# Substitutions in a minibinder against an FHA domain-containing protein

The starting design was a 90-residue, three-helix minibinder that lay with its first helix across strands and loops of an FHA domain-containing protein from Microbacteriaceae. All structures and changes in binding were computed, and none was checked by experiment.

Target: MPKQPTRRPRGSSVGAPVSASASPAGAPGRASAPAPNAVAEPTPVRVGVRGRESVLLDAPIIVGRRPAGTTRHGREPLLVTVPSPEQVVSASHVRIERQGNVVVVTDLRSKNGTSITVPGSRPRRLRPGESFAVPGAATVEIGDGTIIEITP

Starting design: QEEEEELEELLAELLKNWKILFESMQYYAEEGNLAQFPENFPKYLKYLREQLEEYRKAGSESEEFKKLYEEAVELVEKMKAFYEEYKKSQ

Predicted structure:
């Protein structure tokens, strides 16, 4: 018949973690230089090949028939393989990455080119190796029916 | 030493990316379609300035770092001025 208790915590915060924290037992570190393209509060952007599930654009994305690549700073790229029956899509064809709240699309010197369409504008064909920023929603076409959608 | 060179390389890469942004703004302004940027440009500018501040804090005494930092500051101000002029012309 003890009716105690659920109303009063006993003052022990067992299992509460705590402030722990982050006790900086160590020396105060020096802040590292920020990585290129880092942002404090990014607006979510999703990227996906049409007909497949999209992913959140966080690390750089490289799309190609057999993509490869590393980044010098920041997060390692996500590699997205697409079928290219006529081999129109290059092995590493296009890179899509963030700079703050802006998305940058880079043609990786593809053989057949990369085209970007932003609502309200004409399609723009990138020159080999060209990078171009998109302000929001866009589609990226790389050949063989592969269309990549960038969605804020 | 080597940390200073790394900082210089990071800043140079950042500056390159910001030049791409500026070129793209100019392209869309010629199309009459920079309007999508007004809703987001203040946020972009805020983040660019915060990123500059992080580089200022990390700062290096090297002449190359100082040069790159000044170029980055100037570029951000150019982008701001370009955008403000575009808005006035609408």
């Amino acid at each position: 018949m003890p009716k105690q208790p659920t109303r009063r915590p006993r003052g022990s915060s067992v299992g509460a973690p705590v402030s722990a924290s982050a006790s900086p037992a160590g020396a105060p570190g020096r802040a590292s230089a920020p990585a290129p393209n880092a942002v404090a509060e990014p607006t979510p952007v999703r990227v996906g090949v049409r007909g497949r599930e999209s992913v959140l654009l966080d690390a750089p994305i490289i799309v190609g028939r057999r993509p490869a690549g590393t980044t010098r700073h920041g997060r390692e790229p996500l590699l997205v393989t697409v079928p290219s029956p006529e081999q129109v899509v290059s092995a590493s064809h296009v890179r899509i990455e963030r700079q703050g709240n802006v998305v940058v699309v880079t043609d990786l010197r593809s053989k057949n080119g990369t085209s970007i369409t932003v609502p309200g504008s004409r399609p723009r064909r990138l020159r080999p190796g060209e990078s171009f920023a998109v302000p929001g929603a866009a589609t990226v076409e790389i050949g063989d029916g592969t269309i990549i959608e960038i969605t804020p | 030493q080597e940390e200073e060179e790394e900082l210089e390389e990071l800043l140079a890469e950042l500056l390159k990316n910001w030049k791409i942004l500026f070129e793209s703004m100019q392209y869309y302004a010629e199309e009459g379609n920079l309007a999508q940027f007004p809703e987001n440009f203040p946020k972009y500018l805020k983040y660019l300035r915060e990123q500059l501040e992080e580089y200022r804090k990390a700062g290096s005494e090297s002449e190359e770092f100082k040069k790159l930092y000044e170029e980055a500051v100037e570029l951000v101000e150019k982008m701001k001025a370009f955008y403000e002029e575009y808005k006035k012309s609408q």

Binder residues I20, S24, Y27 and Y28 covered the target strand around F132, while N17 and L21 met target Q99 and V102. The following binder loop hydrogen-bonded to target P119 and S121. Below, residues are the binder's unless marked as the target's, and "the reference" is the best design at that point.

## E13D and E50F

E13D with E50F was predicted to be about neutral, and neither was kept. Position 13 traded contact with target P36 for a hydrogen bond to target H73, while F50 found no lasting partner. Bonds gained and lost elsewhere may have offset each other.

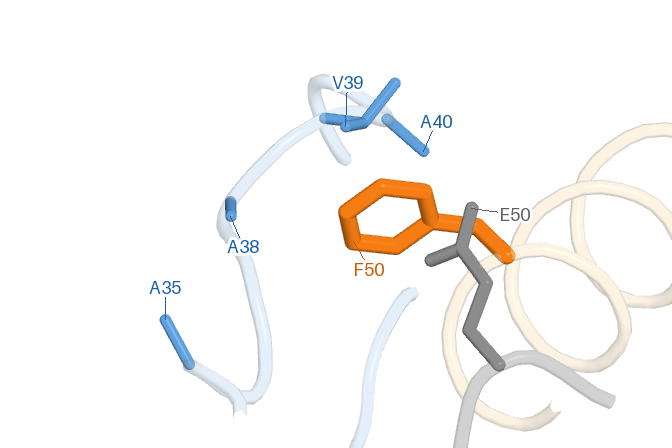
E50F, old side chain gray and new orange, with target A35, A38, V39 and A40 in blue. Dashes in these pictures mark polar contacts in a single prediction; the text counts only contacts that most of the models share.

## L14W, N17K and Y69F

Predicted binding improved greatly with L14W, N17K and Y69F, and this mutant became the reference. L14 had only grazed target P36, whereas W14 lay against target P34. K17 retained contact with target Q99, added a backbone hydrogen bond to it and reached target P36. F69 stayed outside the interface. An aromatic ring and lysine's long aliphatic stem both suit proline surfaces, although no substitution was tested alone.

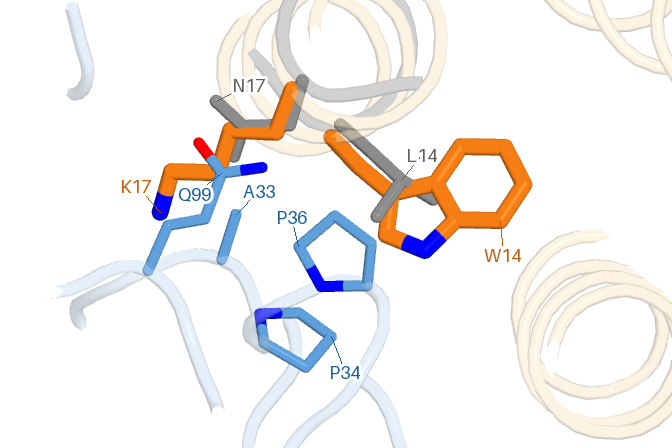
N17K and L14W, with target A33, P34, P36 and Q99.

## Y27K and E54R

Judged against the reference, Y27K with E54R greatly diminished predicted binding and was discarded. Y27 had rested on target R124 and F132 and bonded to the backbone of target R122. K27 lost that bond and, despite a salt bridge to target E130, brought positive charge near target R124 and R127, suggesting repulsion. Position 54 remained marginal.

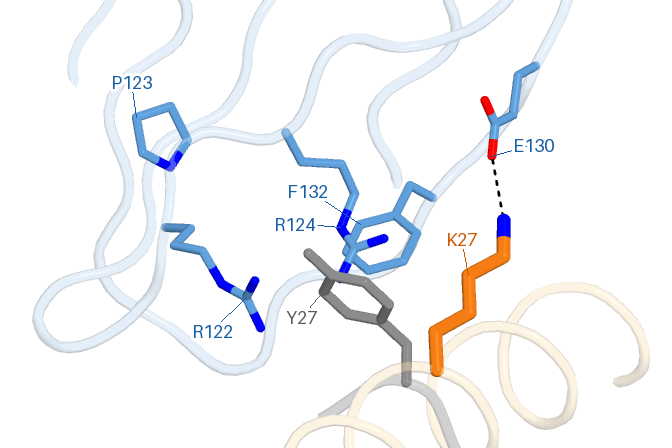
Y27K, with target R122, R124, E130 and F132.

## L11F and E61D

In the L11F and E61D mutant, the modelled hold on the target was stronger, and both substitutions entered the reference. Neither position had a persistent target contact before or after, so the contacts do not explain the gain.

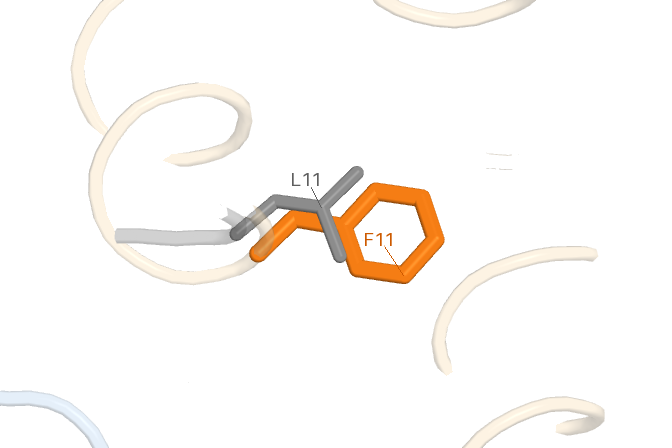
L11F, with no target residue near enough to draw.

## L10E and F37I

The predicted outcome for L10E with F37I was a gain, and both were carried forward. L10 had touched target P28, R30, S32 and A33, of which E10 kept only A33. I37 gave up the phenylalanine's contacts with target V102 and P135. The binder shifted, bringing I20 onto target V104 and letting Y28 and N33 bond to the target backbone. This reseating may have outweighed the lost packing.

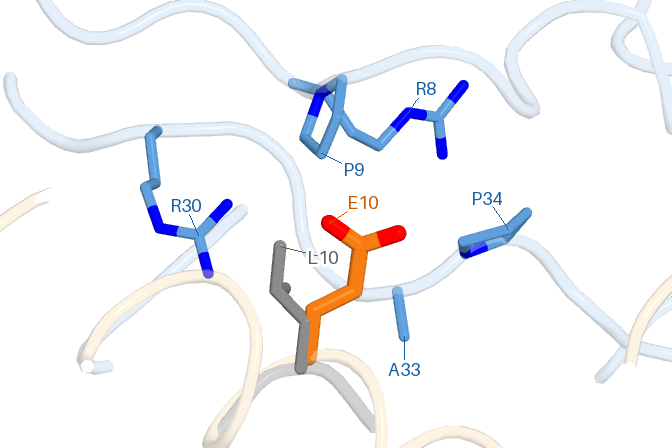
L10E, with target R8, P9, R30, A33 and P34.

## P38M and F41M

When P38M and F41M were introduced, the predicted complex was far weaker, and both were dropped. P38 had skimmed target N101, V102 and P135, and F41 had no stable target partner. The mutant could not be placed reliably. Losing proline's rigidity may have unsettled the binder loop.

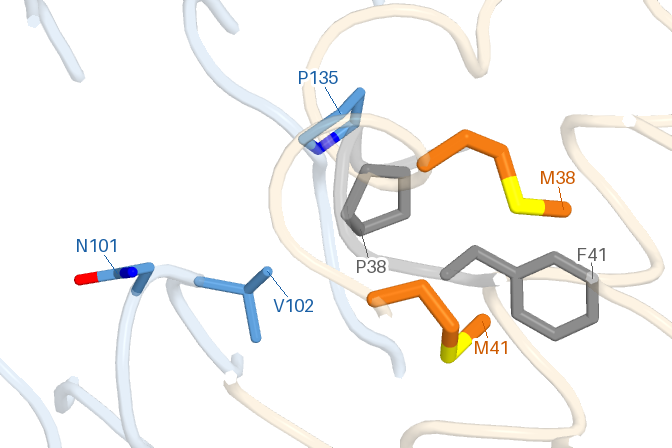
P38M and F41M, with target N101, V102 and P135.

## L21M and F41M

L21M with F41M was a large predicted setback and was not kept. L21 had spanned target N37 and V102, but M21 met only V102, and K17 lost its hold on target A33 and P36. Position 41 stayed off the interface. Branched leucine may seat the helix better than flexible methionine.

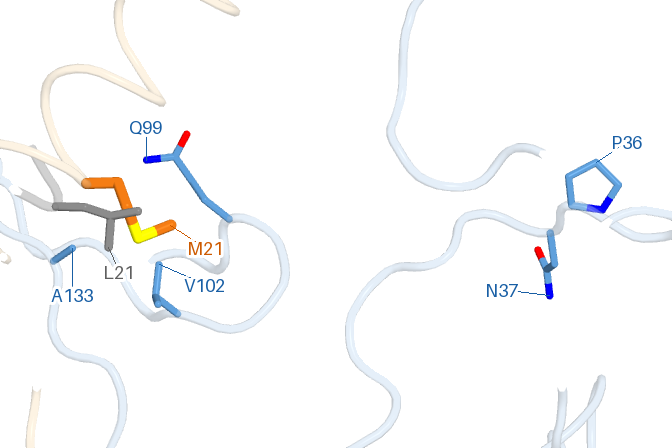
L21M, with target P36, N37, Q99 and V102.

## L21M and A72I

Computed binding worsened sharply with L21M and A72I, leaving the reference unchanged. M21 merely brushed target Q99 and A133, and K17 again parted from target A33 and P36. Position 72 had no lasting target contact, though isoleucine's extra bulk could have affected the fold.

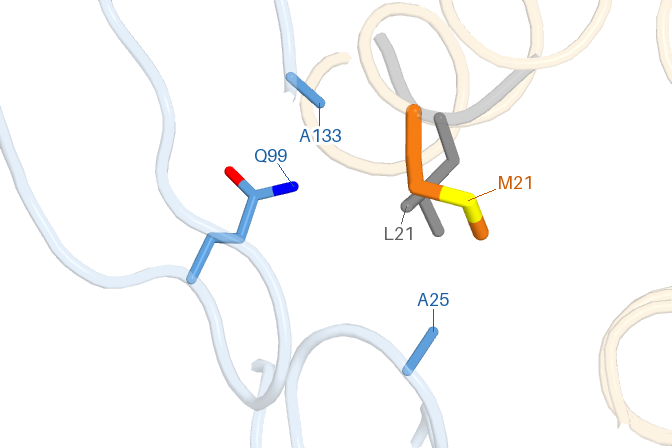
L21M, with target A25, Q99 and A133.

## E6A and K17A

Relative to the reference, E6A with K17A gave much poorer predicted binding and was rejected. Position 6 remained at the fringe of target R30. A17 lost lysine's hydrogen bonds to target A33 and Q99 and its contact with target P36, making this truncation the likelier cause.

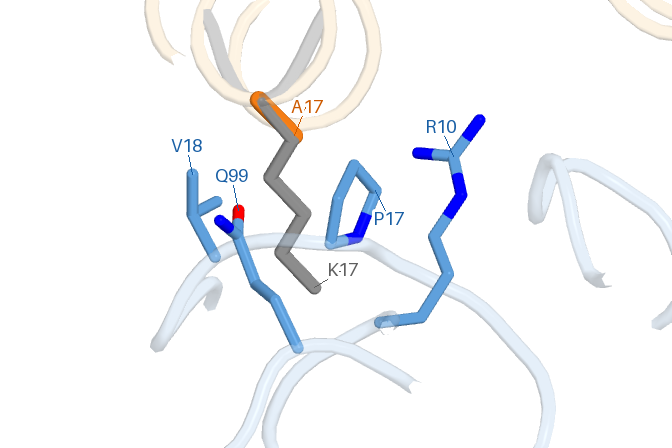
K17A, with target R10, P17, V18 and Q99.

## E2D and N33E

In the E2D and N33E mutant, the modelled hold was far weaker, and the reference stood. No dependable binding arrangement emerged. E2 had lain outside the interface, whereas N33 had bonded to target S121 and the backbone of target P119. Glutamate lacks asparagine's amide donor, which may have undone this attachment.

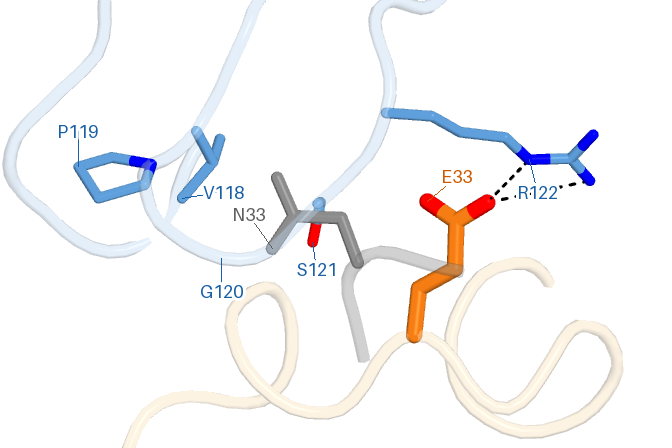
N33E, with target P119, G120, S121 and R122.

## L21M, Q26K and K80L

The predicted outcome for L21M, Q26K and K80L was a large loss, and none was retained. M21 kept target V102 but lost target N37, while E10 and K17 left target A33. Positions 26 and 80 had no steady target partners, again casting suspicion on methionine.

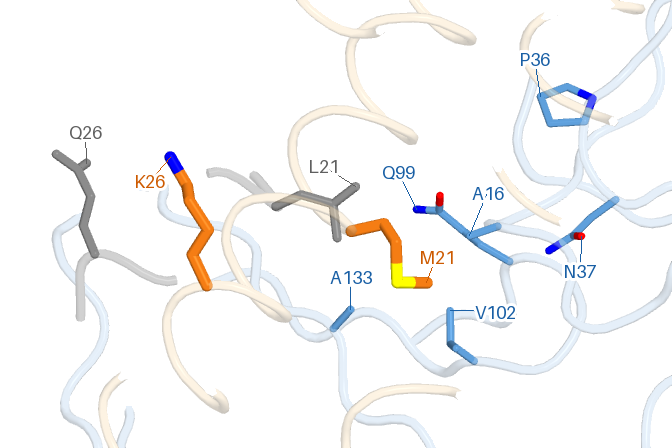
L21M and Q26K, with target P36, N37, Q99 and V102.

## Y28F and N33H

With Y28F and N33H introduced, the computed complex was much weaker, and the pair was set aside. Y28 had nestled among target V118, F132 and P135 and bonded to the backbone of target A133. Phenylalanine lacks its hydroxyl, and histidine may fit target P119 and S121 less well than asparagine. The mutant's placement was too uncertain to check either idea.

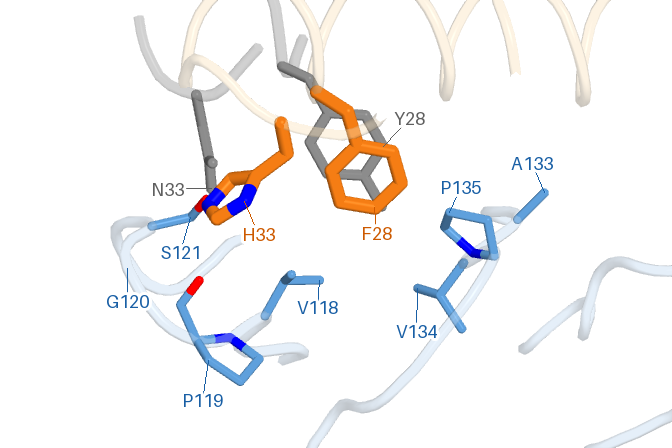
Y28F and N33H, with target V118, P119, S121, A133 and P135.

## L21M and Y55Q

L21M with Y55Q was a major predicted setback and was discarded. M21 touched target P36 and V102 but not N37, and Q55 lost tyrosine's faint contact with target P34. As in every L21M mutant, K17 no longer bonded to target A33, suggesting a shared displacement of the helix.

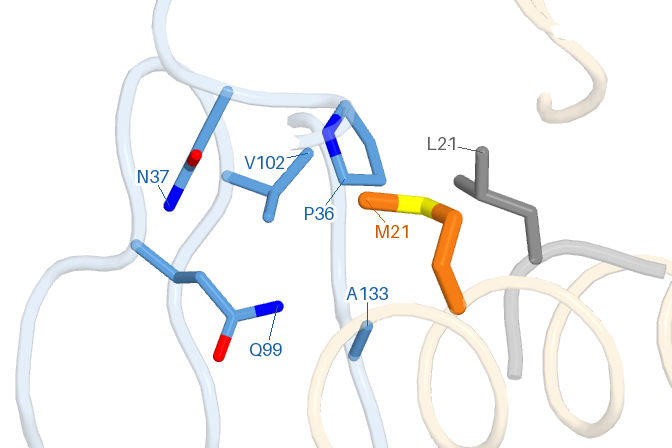
L21M, with target P36, N37, V102 and A133.

## K17S and Y27F

Predicted binding worsened greatly with K17S and Y27F, and neither was kept. S17 bonded to target Q99 but no longer reached target A33 or P36, and L21 left its site. F27 preserved the ring's contacts with target R124 and F132, so the short serine was the more probable cause.

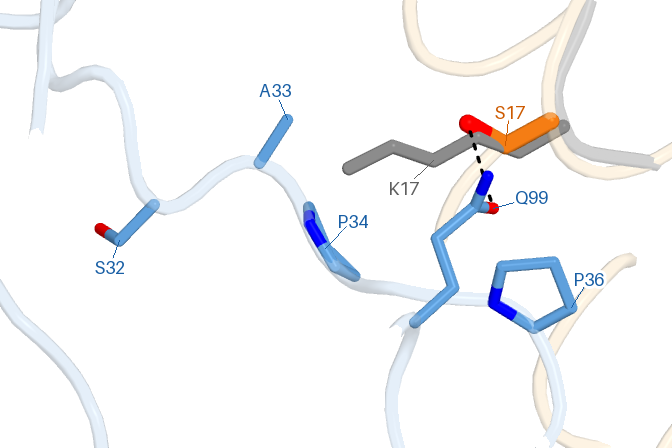
K17S, with target A33, P34, P36 and Q99.

## K17H and Q36I

Compared with the reference, K17H with Q36I greatly reduced modelled binding and was rejected. H17 engaged only target Q99. I36 stayed against target P135 but lost glutamine's contact with target V118 and its bond to the backbone of target P119, which a hydrocarbon side chain cannot make. Either change could have contributed.

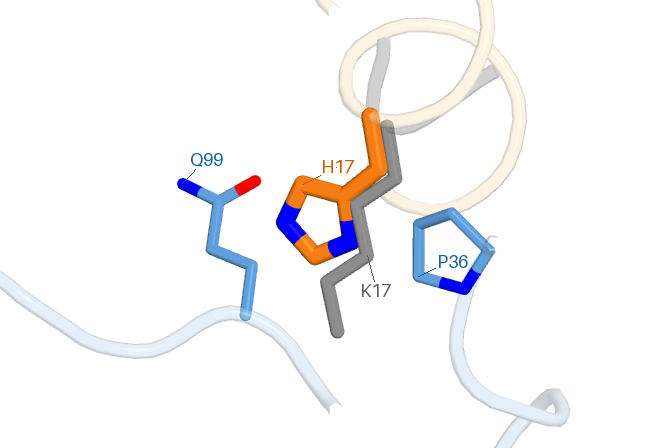
K17H, with target P36 and Q99.

## L7E and Y44W

In the L7E and Y44W mutant, the predicted hold was weaker, and the reference was retained. Position 7 had no regular target partner in either form. W44 lost tyrosine's contact with target N37, and L21 left target V102, perhaps because the larger ring fitted poorly and displaced the binder.

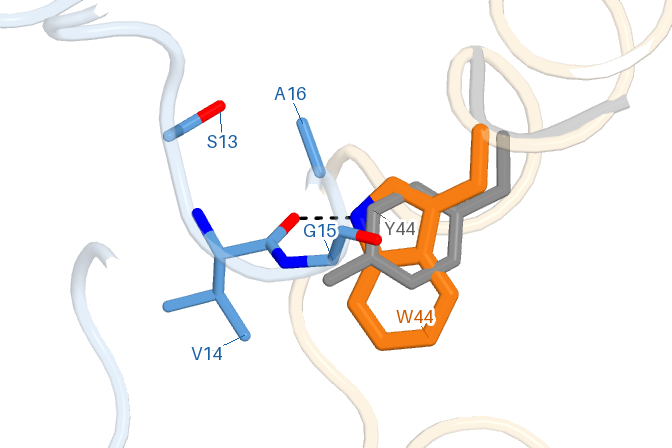
Y44W, with target S13, V14, G15 and A16.

## E6R and L7Y

The computed outcome for E6R with L7Y was a large loss, and both were dropped. R6 lost glutamate's glancing contact with target R30, possibly through charge repulsion. Y7 found a new partner in target P24, which apparently did not compensate for E10 leaving target A33 and K17 leaving target A33 and P36.

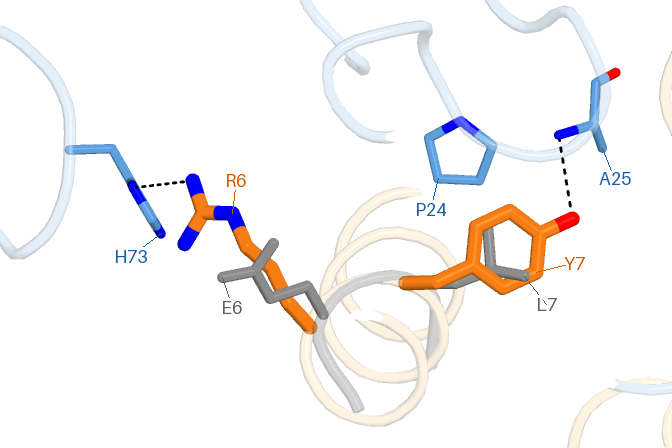
L7Y and E6R, with target P24, A25 and H73.

## K17Y and Q51L

When K17Y and Q51L were introduced, the predicted complex was far weaker, and neither was adopted. Y17 bonded to target Q99 and lay against target V104 but gave up target A33 and P36. Nonpolar L51 lost glutamine's bond to the backbone of target P36. Both changes removed ties to the same target loop, a plausible reason for the loss.

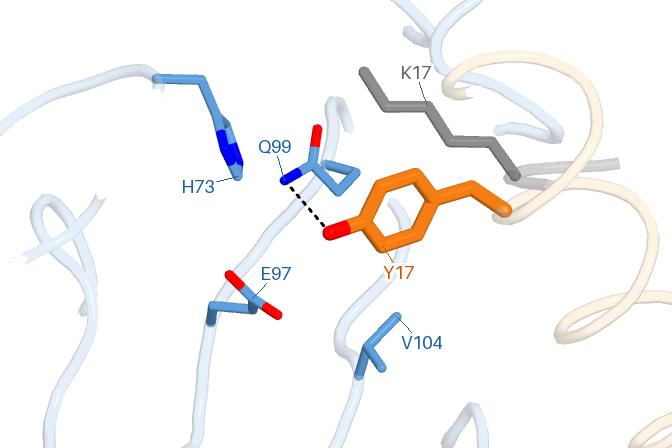
K17Y, with target H73, E97, Q99 and V104.

## L10E, L11F, L14W, N17K, F37I, E61D and Y69F combined

The best design carried these substitutions and was predicted to bind far better than the start, with a confidently modelled interface.

Final design: QEEEEELEEEFAEWLKKWKILFESMQYYAEEGNLAQIPENFPKYLKYLREQLEEYRKAGSDSEEFKKLFEEAVELVEKMKAFYEEYKKSQ

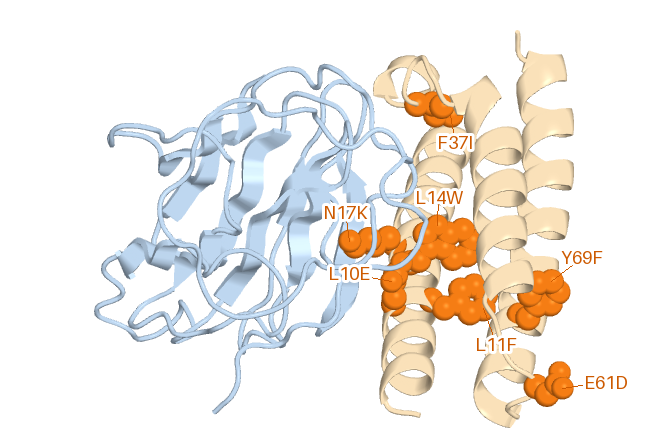
The whole final complex, with the target pale blue, the binder pale orange and the substituted side chains as orange spheres.

The predictions favored a first helix that linked the target's strands to its A33–N37 loop. Position 17 was best served by lysine, which spanned target Q99, P36 and A33, and position 21 by leucine, which met target N37 and V102. E10, E13, W18, Y44 and Q51 also held that loop. Around target F132, the favored design presented hydrophobic I20, small polar S24 and aromatic Y27 and Y28. The amides N33 and Q36 bonded to the backbone of target P119, and acidic E9 and E31 paired with target R72 and R122.

The predictions disfavored small or aromatic residues at 17, methionine at 21, positive charge at 27, and replacement of Y28, N33, Q36 or Q51, whose hydrogen bonds reached the target backbone. Mutants carrying P38M, Y44W or E6R with L7Y also fared worse. Because substitutions always came in combination, each of these preferences remains an inference.